Editing a minibinder against a Bacteroidales deaminase-reductase domain protein

We start with a 91-residue minibinder that lays its third and fourth helices against the target, a bacterial bifunctional deaminase-reductase C-terminal domain-containing protein from Bacteroidales.

Target sequence: MAKIQLMAFLSLDGCLLERQFLSALQDSRDKYGITRIRKKAVRLLEEPVSFVSLSRWKEEGDGIALVEACPDTLPLVDSLLRFWMVDEMVIYLIPRLQGGIRLFGDALAPSVWKLIGNRHFDTGVCRLDYLHTGY

Starting binder: HVSEEDKIKVKKFRDFLLSMGKKDPEFGKKLSEETLKAMFRLFLRFLKRYRNAPKGDKEKAITAFAEPMEEEFGLPDLEELKKFLRKAMGQ

Backbone model:
């Protein structure tokens, strides 16, 4: 069974981090673990995606497919969440109130997630690792 | 593992999809064996989530499943799908 992992960079108010602030997360030593996450993925999910092909790969394949939340992937992320296809989340909370495009909208079905890891950094960034466990 | 109850519901979902394909030939063309298998896998995920959802969240689960079926598979009649789901789940 293959897994789908969502990685997102969010302001404290749950909005997709604007591009100008994403560059501050780049680090040659990968202190946030972002490059490690990307390198572990055997597949990067971007629009367009065939859900027929993806559903078969998830059943028959192995490894991790990564989707990174951004404005361009938001429709894909939304469908993946609504179909309960996302197995893991890595959420980076950035210490700012920003406004803008919310990742988790009101139309999502409720679901339950287990915190399986957390780290905080001296920059005020927090990384939260969640596993999908319930409805 | 798929229960007998869930097998019955998958059969009804299959009949629903084929019925929609007869009404809308553009959708019917898309209902290959592989497409149907993908839709059945997603429907089984929905059945599990619906069963485990609190009573107040069950309608949200129906809507959340139905909308991407229209968006990602081109299902032609969202309201008919929601009606089918409500009936199949005993709403």
């Amino acid at each position: 069974m293959a897994k789908i992992q969502l990685m997102a960079f969010l302001s404290l108010d749950g909005c997709l981090l604007e591009r100008q602030f994403l560059s501050a997360l780049q680090d040659s030593r990968d202190k946030y673990g972002i490059t490690r996450i990307r390198k572990k993925a055997v597949r990067l999910l971007e629009e367009p995606v065939s859900f027929v092909s993806l559903s078969r790969w998830k059943e028959e394949g192995d490894g991790i497919a990564l989707v990174e939340a951004c404005p361009d992937t938001l429709p894909l992320v939304d469908s993946l969440l609504r179909f309960w296809m996302v197995d893991e989340m890595v959420i980076y909370l950035i210490p700012r109130l920003q406004g803008g495009i919310r990742l988790f909208g009101d139309a999502l079905a409720p679901s339950v997630w287990k915190l399986i890891g957390n780290r905080h950094f001296d920059t005020g960034v927090c990384r939260l690792d969640y596993l999908h466990t319930g409805y | 593992h798929v229960s007998e109850e869930d097998k019955i519901k998958v059969k009804k979902f299959r009949d629903f999809l084929l019925s929609m394909g007869k009404k809308d030939p553009e959708f019917g063309k898309k209902l290959s064996e592989e497409t149907l298998k993908a839709m059945f896998r997603l429907f089984l995920r929905f059945l599990k989530r619906y069963r485990n959802a609190p009573k107040g969240d069950k309608e949200k689960a129906i809507t959340a499943f139905a909308e991407p079926m229209e968006e990602e598979f081109g299902l032609p009649d969202l309201e008919e799908l929601k009606k089918f789901l409500r009936k199949a789940m005993g709403q």

Binder helix 3 runs from target Val52 and Arg56 toward Trp84 and His132. Helix 4 covers target Phe51, Arg82, Phe83 and Pro110, and the connecting loop rests by target Tyr135. Every structure and every effect of an edit here comes from computational prediction, and none is measured. Each trial edits the current lead, the best binder so far.

1. Binder Glu34 forms a salt bridge with target Arg56, binder Ala38 meets target Val52, and binder Ala64 meets target Arg82 and Ala109. Do E34M, A38W and A64T together cost us anything in binding? Yes, the predicted loss is large. The binder can no longer be placed reliably. A broken salt bridge or a crowding tryptophan could be responsible, but this trial cannot separate the edits.

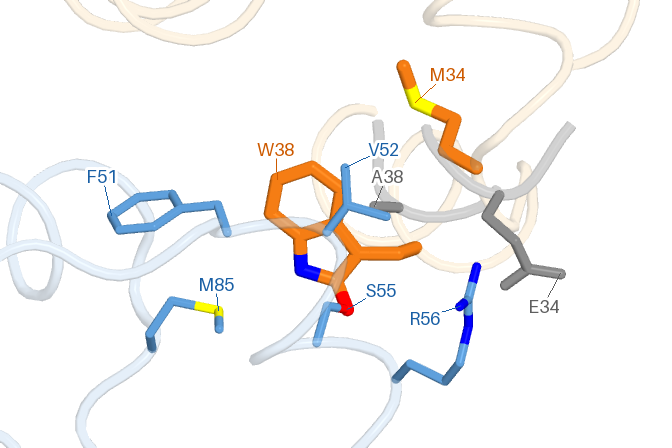
A38W and E34M near target Val52 and Arg56, with old side chains gray, new ones orange and target residues blue. Throughout, dashed lines are the polar contacts of just the one model drawn; some don't hold up in repeat predictions, and the text doesn't count them.

2. Asp57, on binder helix 4, touches target Pro110 and hydrogen-bonds to target Tyr135. How does D57L change affinity? It is predicted to lower it. Leucine touches both partners but cannot form the hydrogen bond, and binder Phe65 leaves target Phe83, so the cost may extend beyond the edited site.

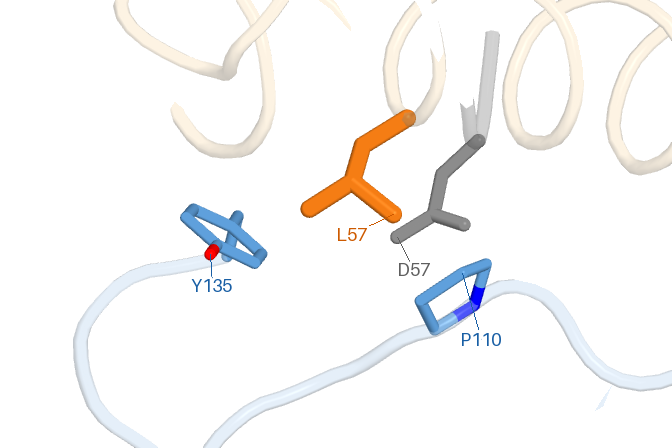
D57L beside target Pro110 and Tyr135.

3. Binder Arg49 lies against target Trp84 and hydrogen-bonds to target His132, while binder Phe65 meets target Phe83. Would R49E and F65L, with D57A beside target Pro110 and Tyr135, hurt binding? Yes, they are predicted to hurt badly. The binder shifts. Its Glu49 keeps the old partners and adds target Ser111 and Val112, but its Ala57 and Leu65 only graze the surface, suggesting that helix 4 loses support.

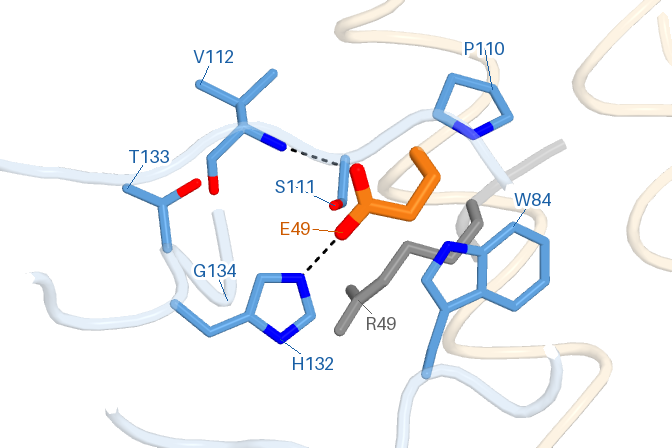
R49E among target Trp84, Ser111, Val112 and His132.

4. Pro54, in the binder's loop, rests on target Tyr135. What does P54V do to binding? Predicted binding is about unchanged, and we keep the current lead. Valine finds no lasting partner, and binder Ala53 and Asp57 also lose their links to target Tyr135, which suggests those links contribute little.

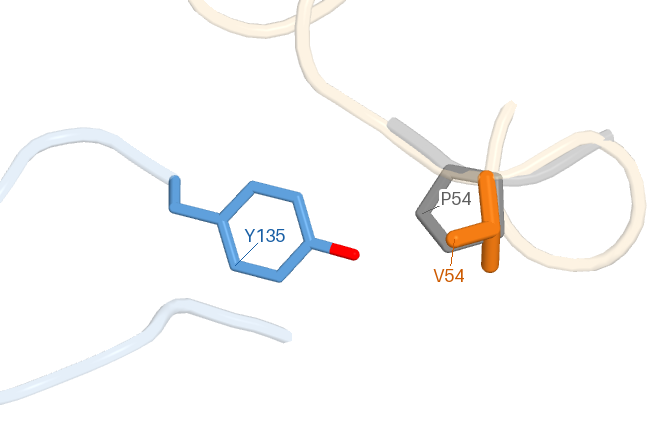
P54V near target Tyr135.

5. Binder Arg41 touches target Glu59, and binder Glu72 lies against target Phe51 and Phe83 while hydrogen-bonding to target Ser79. Do R41D and E72L, with A64T beside target Arg82 and Ala109, cost us anything? Yes, predicted binding falls sharply, leaving no dependable arrangement. Repulsion between the new aspartate and target Glu59 is one possible cause, and the missing hydrogen bond is another.

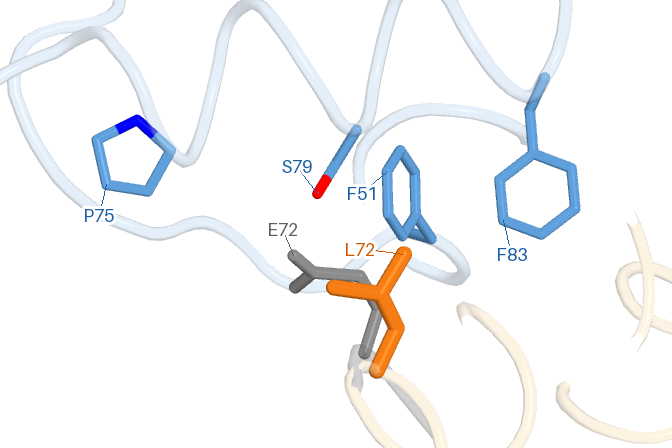
E72L with target Phe51, Ser79 and Phe83.

6. Binder Leu42 nestles against target Phe83 and Met85, and binder Glu67 pairs with target Arg82. How do L42V and E67S, with P54W beside target Tyr135, change affinity? They are expected to lower it. Valine meets target Phe51 and Phe83, tryptophan reaches target Pro110, and serine gives up the salt bridge. Binder Arg45 also loses its hydrogen bond to target Trp84, so several losses may add up.

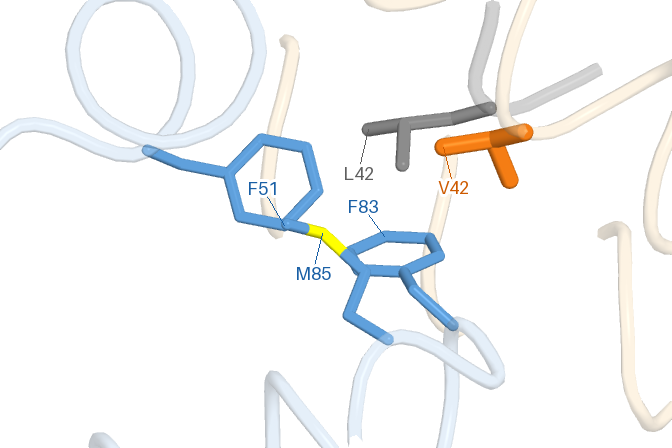
L42V among target Phe51, Phe83 and Met85.

7. Ala64, on binder helix 4, sits by target Arg82 and Ala109. Would A64M hurt how the binder sticks? No real effect is predicted, and the current lead stays. Methionine keeps both partners and adds target Leu108 and Ala107. There seems to be room here, though extra nonpolar contact brings no clear reward.

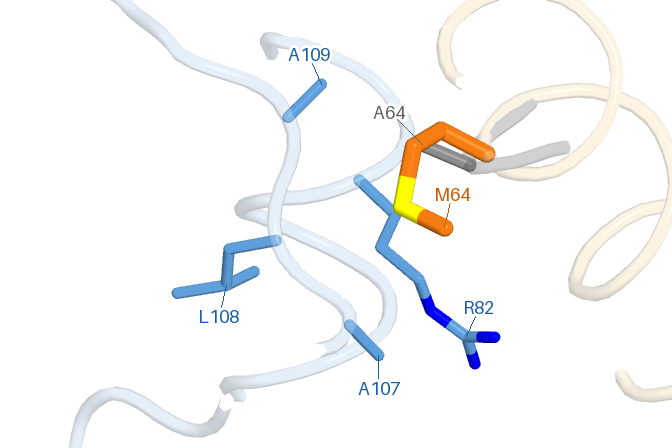
A64M with target Arg82, Ala107, Leu108 and Ala109.

8. Binder Arg45 hydrogen-bonds to the backbone of target Trp84, while binder Phe65 and Glu72 both touch target Phe83. What do R45P, F65I and E72D do to binding? They greatly impair it in the prediction, and no trustworthy placement emerges. Proline may disrupt helix 3, though the smaller side chains on helix 4 could also contribute.

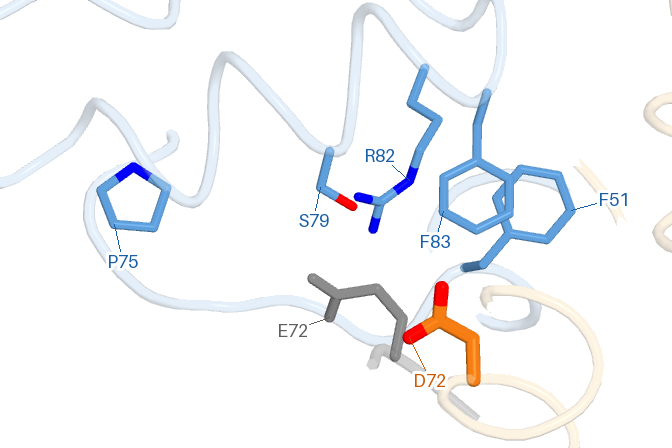
E72D near target Phe51, Ser79 and Phe83.

9. Binder Leu42 and Phe65 share target Phe83, and binder Arg45 holds the backbone of target Trp84. Do L42F, R45L and F65L cost us binding? Yes, a great deal, by prediction. The binder's position becomes too uncertain to read contacts from. All the new residues are hydrophobic, which suggests that greasiness cannot replace shape and hydrogen bonding here.

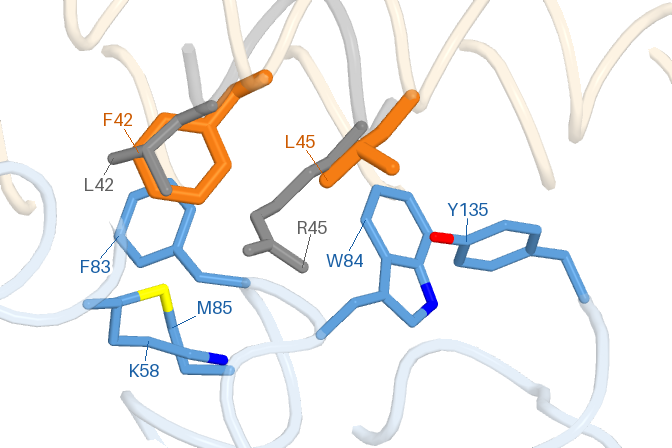
R45L and L42F with target Lys58, Phe83, Trp84 and Met85.

10. Return to binder Asp57, against target Pro110 and Tyr135. How does D57R change affinity? Computed affinity drops. Arginine only brushes target Pro110, and binder Lys60 loses that contact. Since leucine also fares worse, a short acidic side chain may suit this end of helix 4.

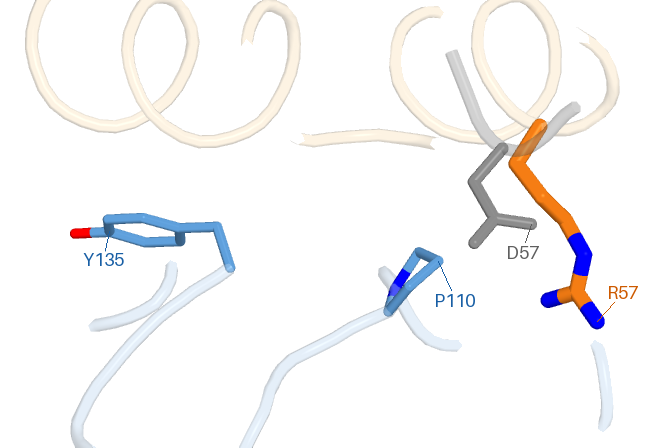
D57R beside target Pro110 and Tyr135.

11. Binder Ala64 offers just a methyl group to target Arg82 and Ala109. Would A64K hurt binding? Yes, it is predicted to. Lysine stretches along target Ala107 to Ala109 and hydrogen-bonds to the backbone of target Asp106, but binder Thr35, Glu72 and Phe73 lose contacts. Methionine's length is tolerated, so positive charge near target Arg82 may be the trouble.

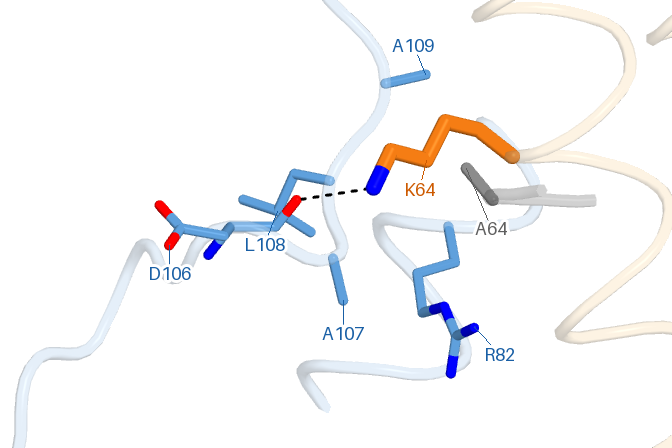
A64K with target Arg82 and Asp106 through Ala109.

12. Binder Arg45 bonds to the backbone of target Trp84 but lies near another positive charge, target Lys58. What does R45V do to binding? It impairs modelled binding. Valine touches target Trp84 and Tyr135 and removes the like-charge pairing, but the hydrogen bond it sacrifices is perhaps worth more.

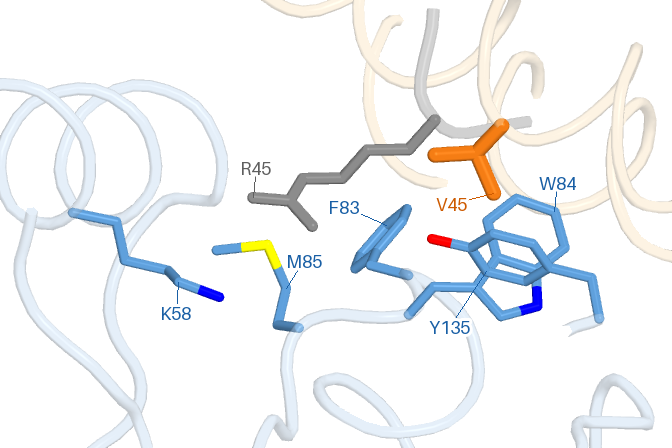
R45V near target Lys58, Trp84 and Tyr135.

13. Binder Arg45 bonds to target Trp84, which binder Phe46 only skims, and binder Ala64 meets target Arg82 and Ala109. Do R45M, F46V and A64Q cost us anything? Yes, a large loss of binding is predicted. The binder moves, with methionine on target Trp84 and Tyr135, glutamine on target Pro110, and valine lacking a consistent partner. Losing the arginine plausibly explains part of the drop.

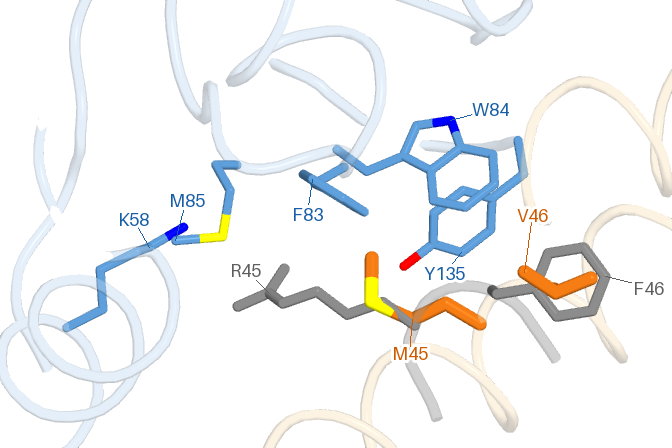
R45M and F46V with target Phe83, Trp84 and Tyr135.

14. Glu34, on binder helix 3, pairs its negative charge with target Arg56. How does E34V change affinity? It is predicted to lower it steeply, with no convincing bound arrangement. The salt bridge may anchor this end of the helix, although valine's poor fit to helices could matter too.

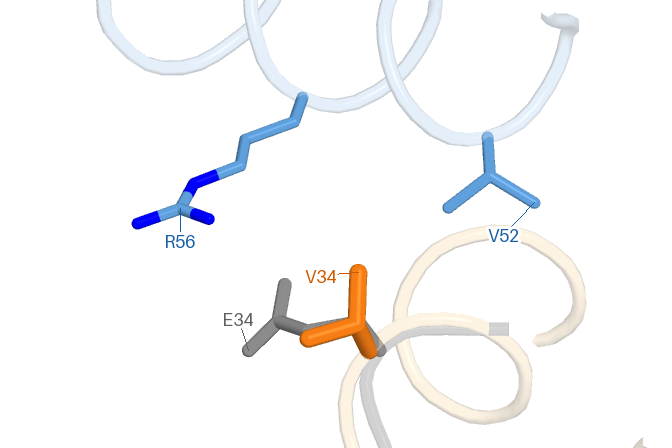
E34V near target Val52 and Arg56.

15. Pro68, on binder helix 4, sits against target Ser79, Arg82 and Phe83. Would P68R hurt how the binder sticks? Yes, it is predicted to hurt severely. The new contacts cannot be trusted, but a long, positive side chain probably fits poorly into a close-packed spot beside a target arginine.

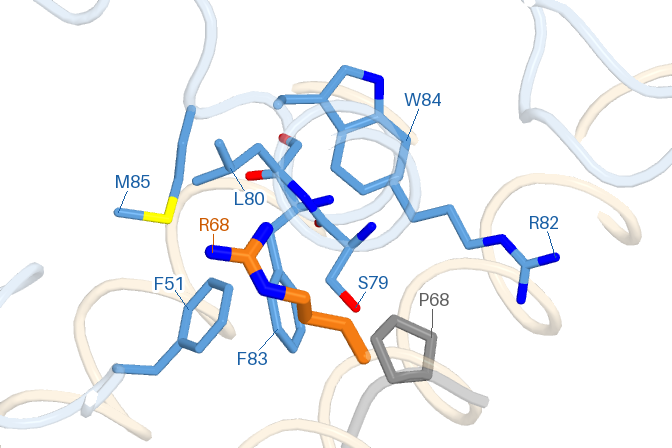
P68R, laid onto the earlier design's pose, with target Ser79, Arg82 and Phe83.

16. Consider binder Ala64 again, by target Arg82 and Ala109. What does A64N do to binding? It enhances predicted binding, and this design becomes the current lead. Asparagine keeps both partners, adds target Trp84 and Leu108, and hydrogen-bonds to the backbone of target Ala109. Binder Lys60 now bonds to the backbone of target Asp106. A compact amide seems to supply polar contact that methionine cannot, without lysine's charge.

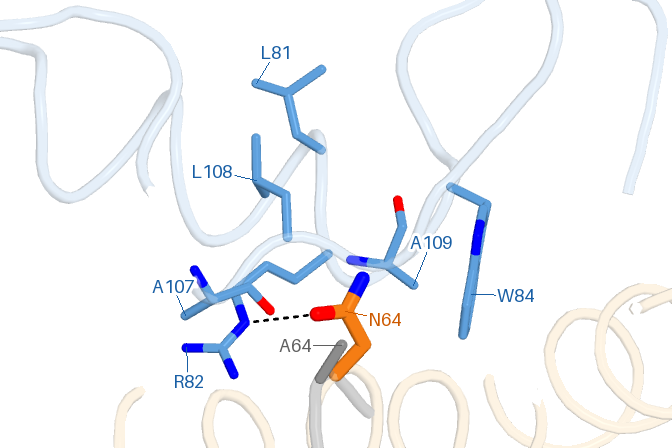
A64N among target Arg82, Trp84, Leu108 and Ala109.

17. With A64N in place, binder Pro68 still meets target Ser79, Arg82 and Phe83. Does P68A cost us anything? Yes, predicted binding weakens. Alanine keeps the last two partners but misses the serine, and binder Lys60 loses its contacts with target Asp106 to Leu108. These losses may outweigh new contacts along helix 3.

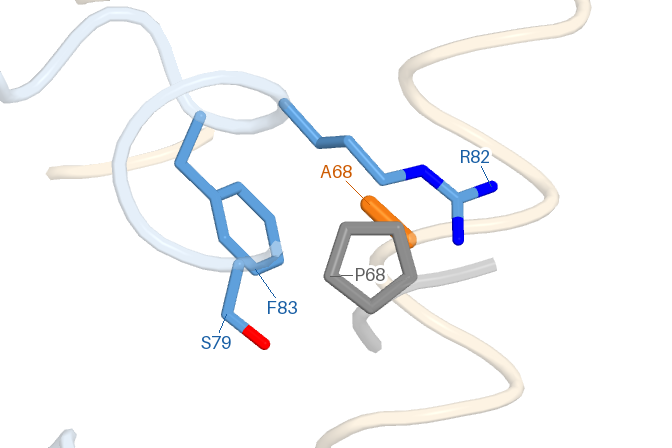
P68A beside target Ser79, Arg82 and Phe83.

18. In the current lead, binder Arg49 leans on target Trp84. How does R49M change affinity? It is expected to leave it about the same, so the edit is not kept. Methionine touches target Trp84, His132, Gly134 and Tyr135, suggesting that a long side chain can serve here without a charge.

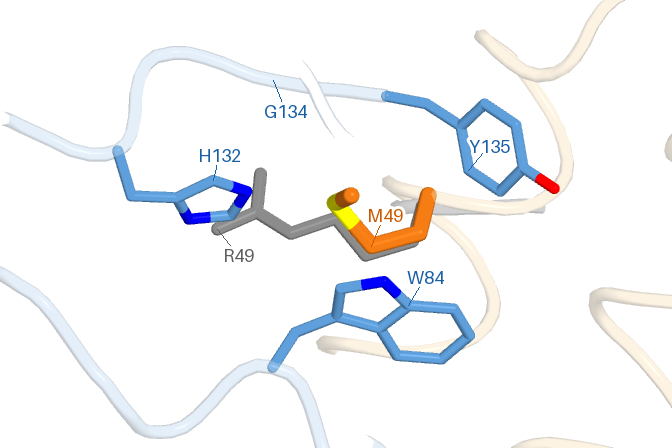
R49M with target Trp84, His132, Gly134 and Tyr135.

19. Binder Pro54 now only grazes target Tyr135. Binder Pro68 meets target Ser79, Arg82 and Phe83, and binder Glu72 meets target Phe51, Ser79 and Phe83. Would P54G, P68A and E72N hurt binding? No, they are predicted to help, and all three join the current lead. Glycine has no regular partner, alanine touches target Arg82 and Phe83, and asparagine retains both aromatic contacts and the hydrogen bond to target Ser79. Binder Arg41 gains target Ser55, and binder Arg49 and Asn52 gain target Gly134. Since P68A alone hurts, a looser loop, a neutral residue beside the rings, or both may compensate, but no single edit can take the credit.

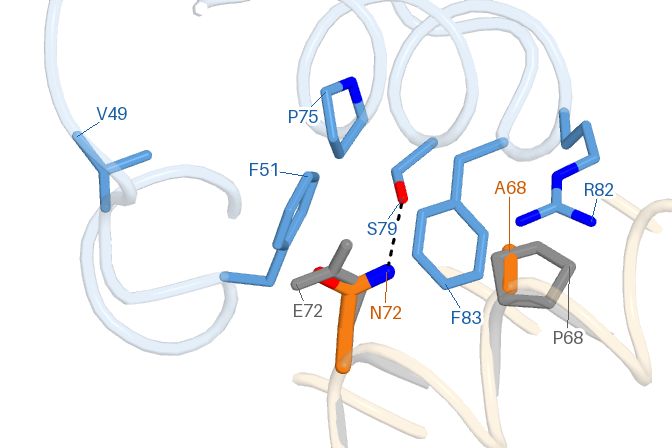
E72N and P68A with target Phe51, Ser79, Arg82 and Phe83.

The best design overall carries P54G, A64N, P68A and E72N. Its interface is confidently modelled, and its predicted binding is far better than the starting design's.

Final binder: HVSEEDKIKVKKFRDFLLSMGKKDPEFGKKLSEETLKAMFRLFLRFLKRYRNAGKGDKEKAITNFAEAMEENFGLPDLEELKKFLRKAMGQ

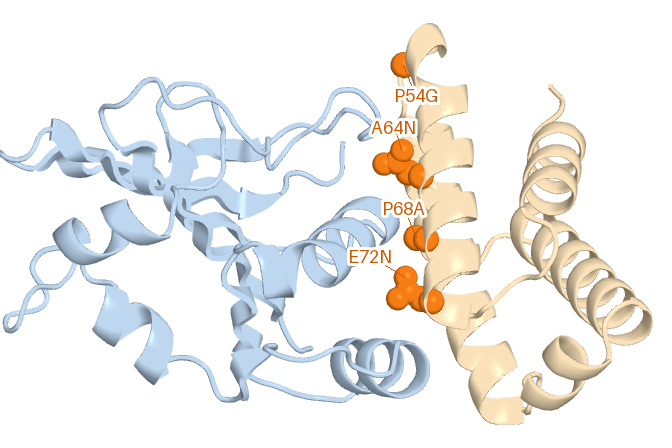
The whole final complex, with the target pale blue, the binder pale orange and side chains that differ from the start as orange spheres.

So what does this target want? The predictions favor a nonpolar cover over target Phe51, Phe83 and Trp84, supplied by binder Leu42, Phe46, Ala61, Phe65, Met69 and Phe73. Around it they favor well-placed polar groups: binder Glu34 opposite target Arg56, binder Arg45 reaching the backbone of target Trp84, and binder Asn64 against the backbone of target Ala107 and Ala109. They also prefer aspartate to leucine or arginine at binder position 57. Binder Gly54, Ala68 and Asn72 are favored as a set, while position 49 tolerates methionine.

The predictions argue against replacing binder Glu34 or Arg45 with a nonpolar residue, and against long, positive side chains at binder positions 64 and 68, near target Arg82. Added contact alone earns little in these models, which favor side chains whose size, charge and hydrogen bonding match the surface they face.